Researcher: The target is a NIPSNAP domain-containing protein from Paenibacillus, and its site consists mostly of strands and adjoining loops. We start from a 78-residue minibinder.

Target: MKQMDRIIFVEYRILPEAKERYLTVIRRQLKHRPDVVLYEGTDQPNVFVEQWLGTTADDYAALKKLRREGTDGWDEVTACIAGGVDKLHIWEFQRSPIVPEE

Starting binder: MSLREAIRAGDPVYEAKDPDTGVTVYVAEKFMLEMFAEVRKRFPDYWDPDIPNTPELERQIFEYMAAMSQAAIEELKQ

Predicted starting complex, target first:
Amino acid sequence: MKQMDRIIFVEYRILPEAKERYLTVIRRQLKHRPDVVLYEGTDQPNVFVEQWLGTTADDYAALKKLRREGTDGWDEVTACIAGGVDKLHIWEFQRSPIVPEE
Amino acid sequence: MSLREAIRAGDPVYEAKDPDTGVTVYVAEKFMLEMFAEVRKRFPDYWDPDIPNTPELERQIFEYMAAMSQAAIEELKQ
Repeated sequence: MKQMDRIIFVEYRILPEAKERYLTVIRRQLKHRPDVVLYEGTDQPNVFVEQWLGTTADDYAALKKLRREGTDGWDEVTACIAGGVDKLHIWEFQRSPIVPEE
Repeated sequence: MSLREAIRAGDPVYEAKDPDTGVTVYVAEKFMLEMFAEVRKRFPDYWDPDIPNTPELERQIFEYMAAMSQAAIEELKQ
């Protein structure tokens, strides 16, 4: 049974001149990944956040390697990022046992 | 939407812990967007394509995220 106890955020800013190319590429990369939700900043244009739901610890290591090395077509995403791979920010969180008492 | 509001609405809460210091960041799914927006305002160098990220800058950002989230968690422990 797959644990749904982790989440990964991938955050970056897209060069304005690359936005159309980025949208084409990211749509392709996420086509078969219903567990990923893509957000665009409402008052910070060209900022995007990928939310990878239901991941495992192995997925985080694999995703970092994949995105930073740019394999499997992910280099096309990095090429659109303002500052390139250095500005591709990846964070992992896990479910917290915190439950409100009051 | 604040972290307190997200927790009261029943949104899942996530955490990230620095294994060396024990410092912990708490987020809810939608609160993380607000947190990242605040980080962008506070640490413009992090998003400047001409300024490299450093481990020190990343640590400062982590601590800032922790400070933002922990006040809400402290209130919930009352």

Modeller: The target presents aromatic Phe9, Trp91 and Phe93, along with charged Glu11 and Lys87. Every structure and outcome here is a prediction, with no measured affinity behind it. Each mutant is compared with the baseline, the best binder so far.

Researcher: What happens with leucine in place of Pro12 and alanine in place of Arg40?

Modeller: The mutant ranks about the same, so neither mutation is kept. Leu12 still rests against target Arg95. Ala40 gives up a salt bridge to target Glu11, but binder Tyr46 gains a hydrogen bond there, which may compensate.

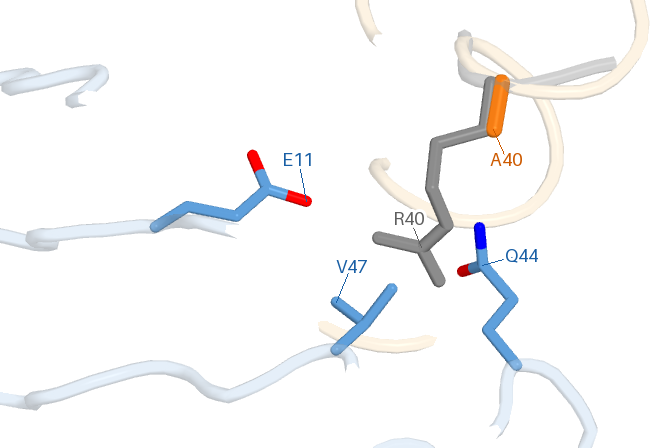
Alanine (orange) in place of Arg40 (gray), with target Glu11, Gln44 and Val47 (blue). Each close-up shows one of several predicted models, with close polar atoms joined by dashes; the text follows the consensus of the predictions, so the two can differ.

Researcher: And isoleucine in place of Tyr26, with phenylalanine in place of Leu76?

Modeller: It roughly ties with the baseline, which stays. Isoleucine preserves the nonpolar contact with target Ile98, and Phe76 reaches target Pro100 without evident benefit.

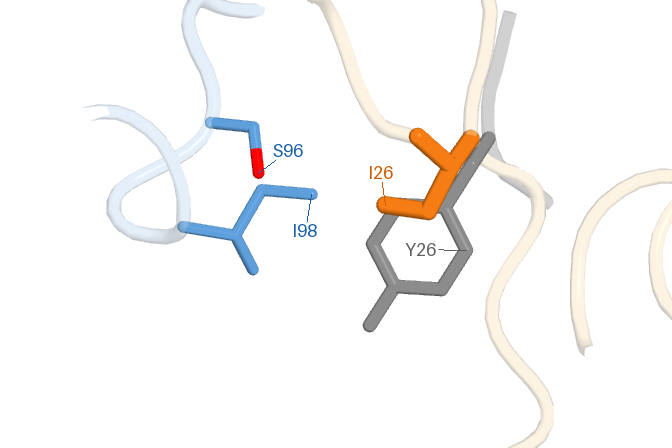
Isoleucine in place of Tyr26, with target Ser96 and Ile98.

Researcher: How about glutamine in place of Glu15 and glutamate in place of Gln78?

Modeller: The ranking hardly moves, and neither is retained. Gln15 keeps the hydrogen bonds to target Ser96 and the Gln94 backbone, so the negative charge seems dispensable. Glu78 makes no lasting contact.

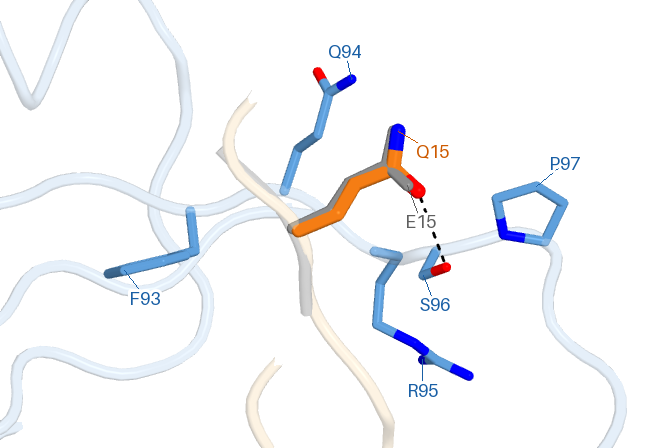
Glutamine in place of Glu15, with target Gln94 and Ser96.

Researcher: Serine in place of Val13 and arginine in place of Tyr46?

Modeller: That ranks worse and is dropped. Arg46 forms a salt bridge with target Glu11, but Ser13 loses valine's packing against target Ser96, and binder Asn53 releases target Lys87. Those losses may outweigh the new charge pair.

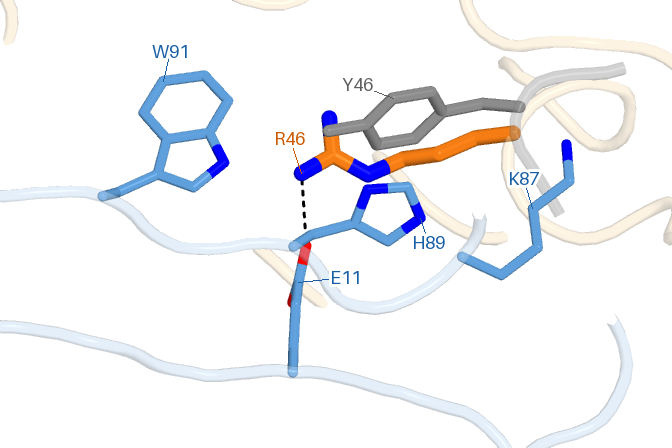
Arginine in place of Tyr46, with target Glu11, His89 and Trp91.

Researcher: What about serine in place of Tyr26, with glutamate in place of Gln78?

Modeller: It ranks about level, leaving the baseline unchanged. Binder positions 26 and 73 both lose touch with target Ile98, while binder Met35 and Phe36 meet target Phe93, possibly an even trade.

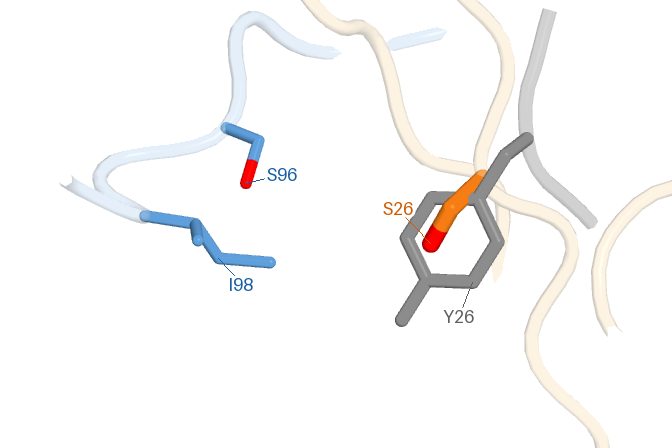
Serine in place of Tyr26, with target Ser96 and Ile98.

Researcher: Glutamate in place of Tyr14 and valine in place of Leu76?

Modeller: This underperforms badly in silico and is discarded. No reliable bound arrangement emerges. Binder Tyr14 lies against target Ile7 and Phe93 in the baseline, where Leu76 has no stable contact, so I suspect the charge on that nonpolar patch.

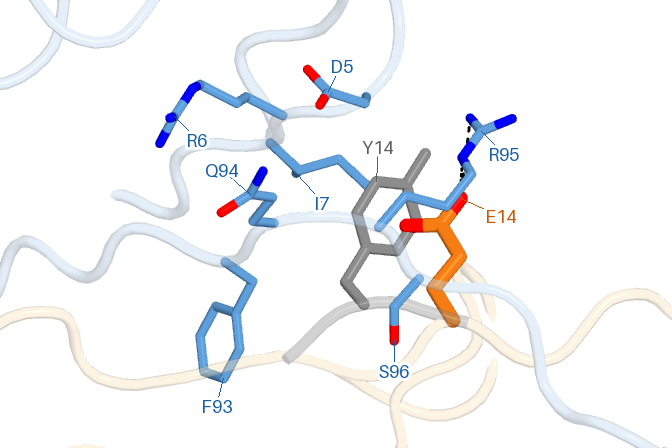
Glutamate in place of Tyr14, with target Ile7, Phe93 and Arg95.

Researcher: And phenylalanine in place of Pro12, arginine in place of Glu15 and isoleucine in place of Val25?

Modeller: It ranks far worse, so none is kept. The original residues touch target Arg95, Ser96 and Phe93, respectively. Larger side chains might disturb that fit, but the mutant cannot be placed confidently enough to tell.

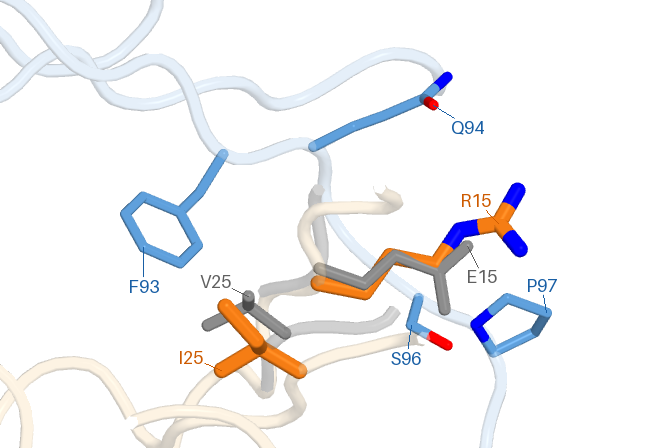
Arginine in place of Glu15 and isoleucine in place of Val25, with target Phe93 and Ser96.

Researcher: Isoleucine in place of Ala37 and tryptophan in place of Pro49?

Modeller: The pair underperforms in silico and is set aside. Ile37 leans on target Gln44, and Trp49 on target Leu15, Ala82 and Gly83. Binder Arg40 loses its bonds to target Glu11 and Gln44, though their loss is tolerated in the Ala40 mutant, so the cause is unclear.

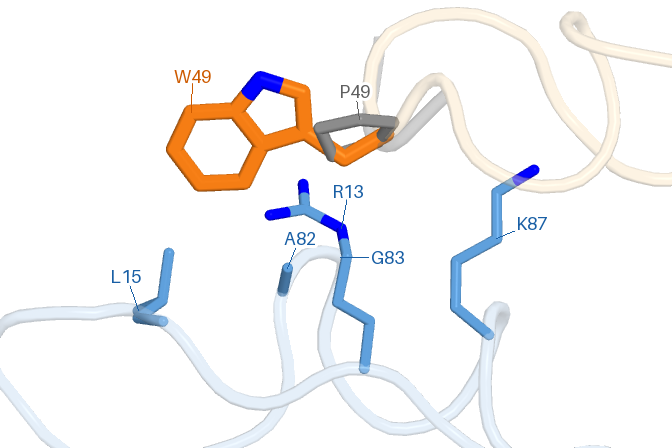
Tryptophan in place of Pro49, with target Leu15, Ala82 and Gly83.

Researcher: What of glutamine in place of Val25, lysine in place of Glu29 and phenylalanine in place of Met32?

Modeller: They rank much like the baseline, which stands. Gln25 still meets target Phe93, Lys29 reaches target Leu53, and Phe32 spreads beyond target Phe9 to Tyr39, Val49 and Gln51. Binder Leu33 loses target Val49, so packing may be partly just redistributed.

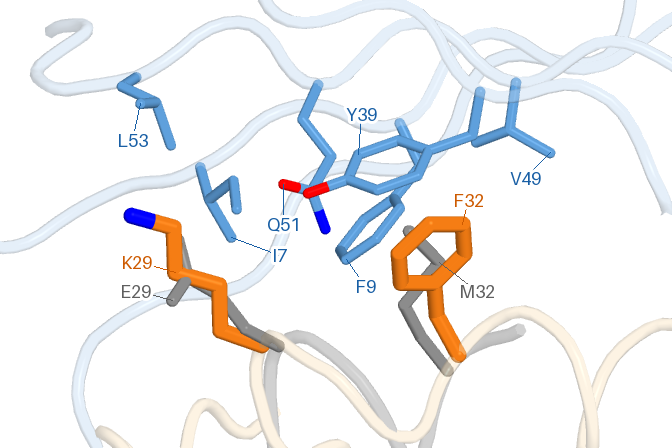
Phenylalanine in place of Met32 and lysine in place of Glu29, with target Phe9, Tyr39 and Gln51.

Researcher: Tyrosine in place of Val13 and asparagine in place of Glu29?

Modeller: This ranks worse and is dropped. Tyr13 adds contacts with target Ile98 and Pro100, and Asn29 stays against target Gln51. Binder Asn53 loses packing against target Lys87, but the contacts offer no clear explanation.

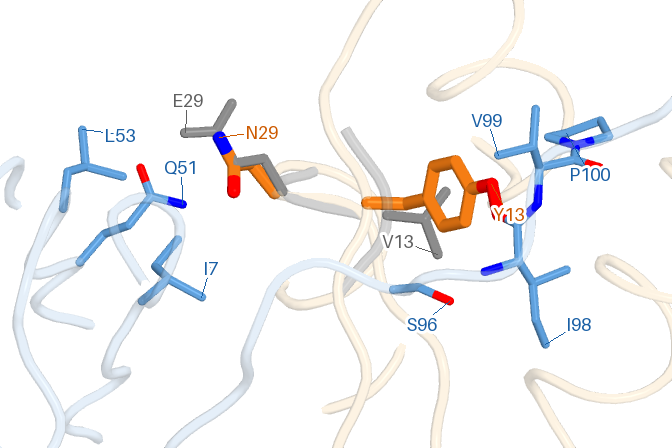
Tyrosine in place of Val13 and asparagine in place of Glu29, with target Gln51, Ile98 and Pro100.

Researcher: How about glutamate in place of Ala37 and alanine in place of Tyr46?

Modeller: It is roughly a tie, so the baseline stays. Glu37 sits near the like-charged target Asp43. Ala46 bonds to target Lys87 and His89 through its backbone, which may make the ring unnecessary.

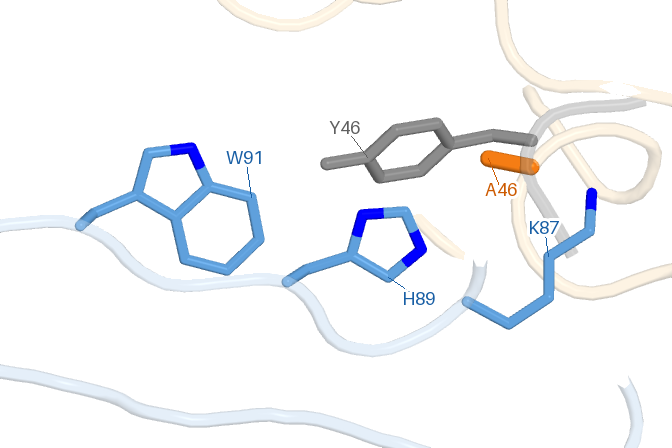
Alanine in place of Tyr46, with target Lys87 and His89.

Researcher: Leucine in place of Met65 and lysine in place of Gln78?

Modeller: The rank is essentially unchanged, and neither is adopted. Leucine, nonpolar like methionine, maintains the contact with target Trp91, while Lys78 finds no steady partner.

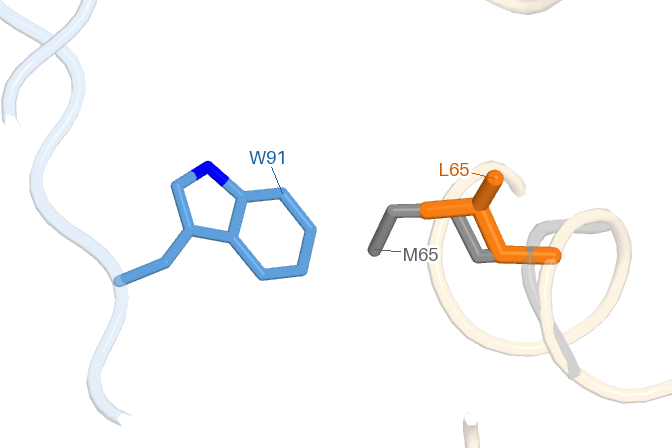
Leucine in place of Met65, with target Trp91.

Researcher: And histidine in place of Met65, with valine in place of Gln78?

Modeller: That underperforms in silico and is not kept. His65 also touches target Trp91, and Val78 stays off the interface. The more polar histidine may suit this spot less than methionine or leucine.

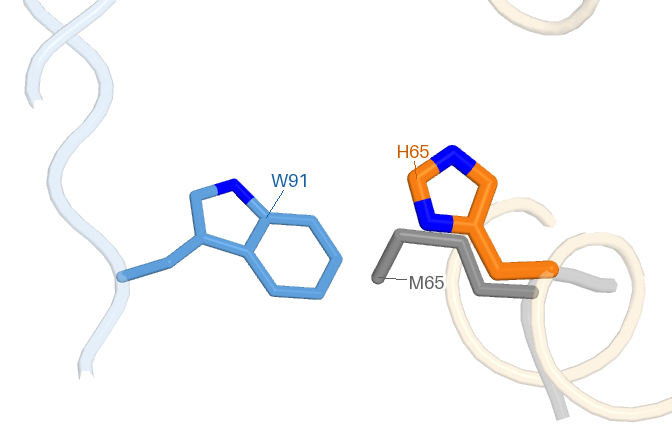
Histidine in place of Met65, with target Trp91.

Researcher: Leucine in place of Trp47 and aspartate in place of Asn53?

Modeller: This ranks better and becomes the baseline. Leu47 keeps target Tyr12 but trades target Glu11 and His89 for Val47. Asp53 leaves target Asp86, forming a salt bridge with target Lys87 and a hydrogen bond with His89. Charge pairing plausibly helps, though neither mutation is tested alone.

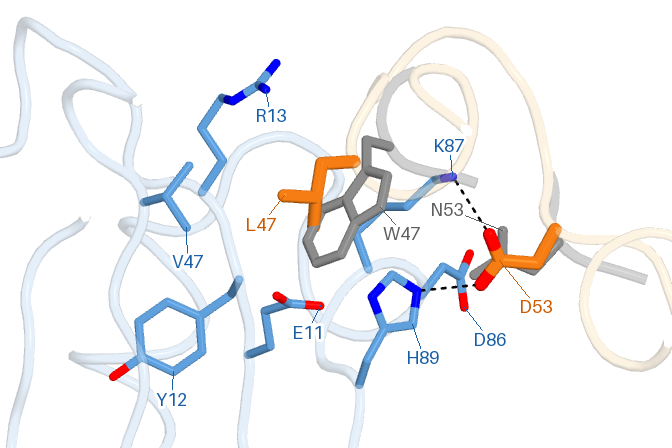
Leucine in place of Trp47 and aspartate in place of Asn53, with target Tyr12, Lys87 and His89.

Researcher: What about phenylalanine in place of Tyr14, histidine in place of Ala16 and leucine in place of Phe62?

Modeller: The mutant outperforms the baseline in silico, and all three carry forward. Phe14 retains tyrosine's contacts and adds target Met4 and Asp5. His16 keeps target Phe93 and hydrogen-bonds to the target's Glu92 backbone, while both His16 and Leu62 settle against target Trp91. Together they may cover the aromatic patch more fully.

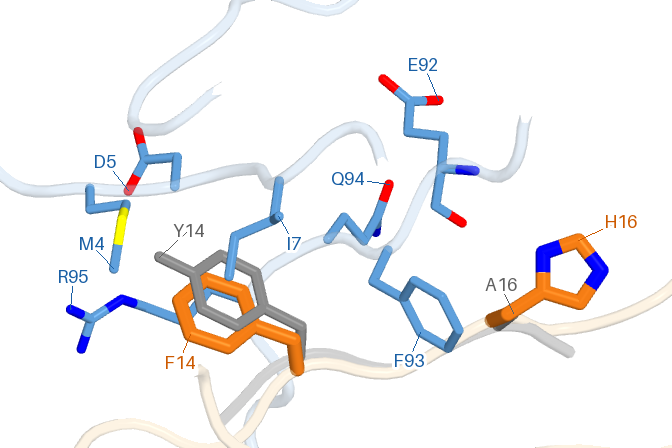
Phenylalanine in place of Tyr14 and histidine in place of Ala16, with target Met4, Glu92 and Phe93.

Researcher: Tryptophan in place of Lys30, asparagine in place of Leu33 and phenylalanine in place of Pro49?

Modeller: These rank far worse and are discarded. Target Tyr39 loses both the lysine's hydrogen bond and the leucine's packing, and Phe49 leaves target Ala82. Asn33 bonds to target Gln51, apparently too little compensation.

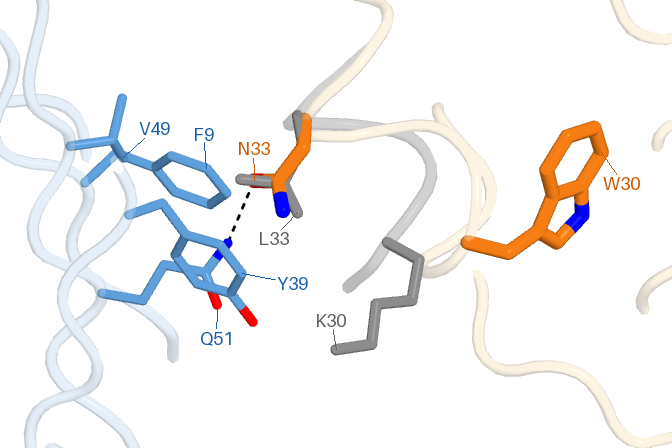
Asparagine in place of Leu33 and tryptophan in place of Lys30, with target Tyr39 and Gln51.

Researcher: Valine in place of Ile51 and asparagine in place of Ser69?

Modeller: The pair ranks better and joins the baseline. Val51 keeps the backbone hydrogen bond to target Lys87, and binder position 69 still has no stable contact, so neither explains the gain directly. Elsewhere, binder Val13 shifts onto target Val99, and binder Leu76 meets target Ile98.

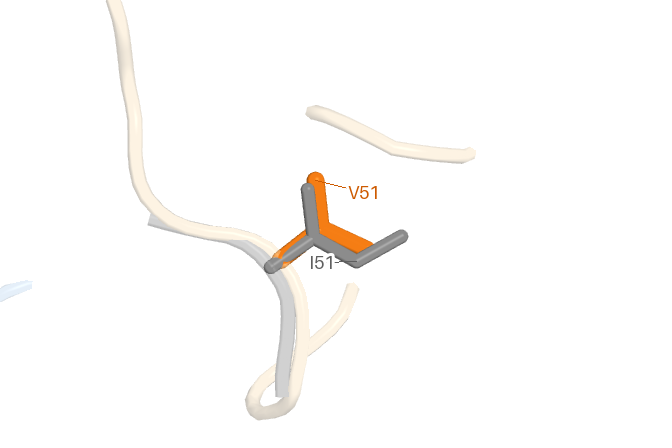
Valine in place of Ile51, with no target residue near enough to show.

Researcher: And aspartate in place of Tyr46, glutamine in place of Asp53 and arginine in place of Leu76?

Modeller: It underperforms heavily in silico, so the baseline holds. Asp46 brings negative charge near target Glu11, and Gln53 reduces the salt bridge with target Lys87 to a hydrogen bond. Both could hurt, despite Arg76 bonding to the target's Val99 backbone.

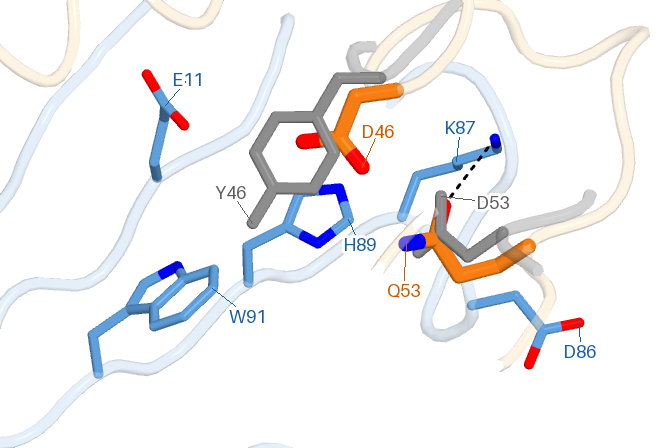
Aspartate in place of Tyr46 and glutamine in place of Asp53, with target Glu11, Lys87 and His89.

Researcher: Which design is best overall?

Modeller: The one carrying Phe14, His16, Leu47, Val51, Asp53, Leu62 and Asn69. It ranks far better than the start, with a confidently predicted interface.

Final binder: MSLREAIRAGDPVFEHKDPDTGVTVYVAEKFMLEMFAEVRKRFPDYLDPDVPDTPELERQILEYMAAMNQAAIEELKQ

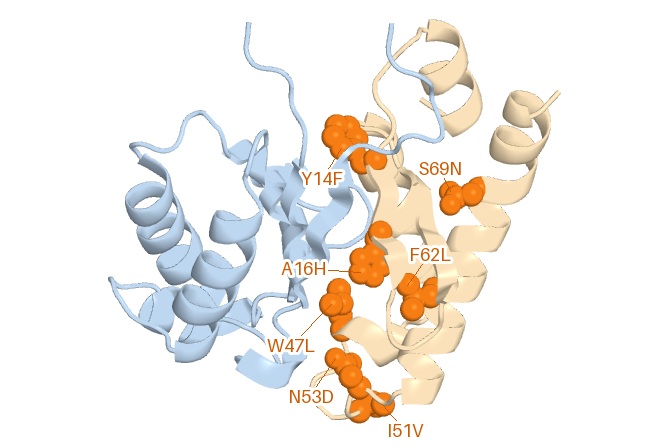
The final complex, with the target pale blue, the binder pale orange and changed side chains as orange spheres.

Researcher: So what does this target want from a binder?

Modeller: The predictions favor covering target Phe9, Trp91 and Phe93 with an aromatic ring at binder position 14, histidine at 16 and nonpolar side chains at 32, 36, 62 and 65. They also favor backbone pairing from binder positions 13 and 15 to target Ser96 and Gln94, binder Lys30 and Leu33 against target Tyr39, and leucine at 47 with an aspartate at 53 facing target Lys87.

They argue against acidic residues at binder positions 14 and 46, histidine at 65, and serine or tyrosine at 13. Because the mutations come in groups, these preferences are inferences, and extra contacts alone do not ensure a better rank.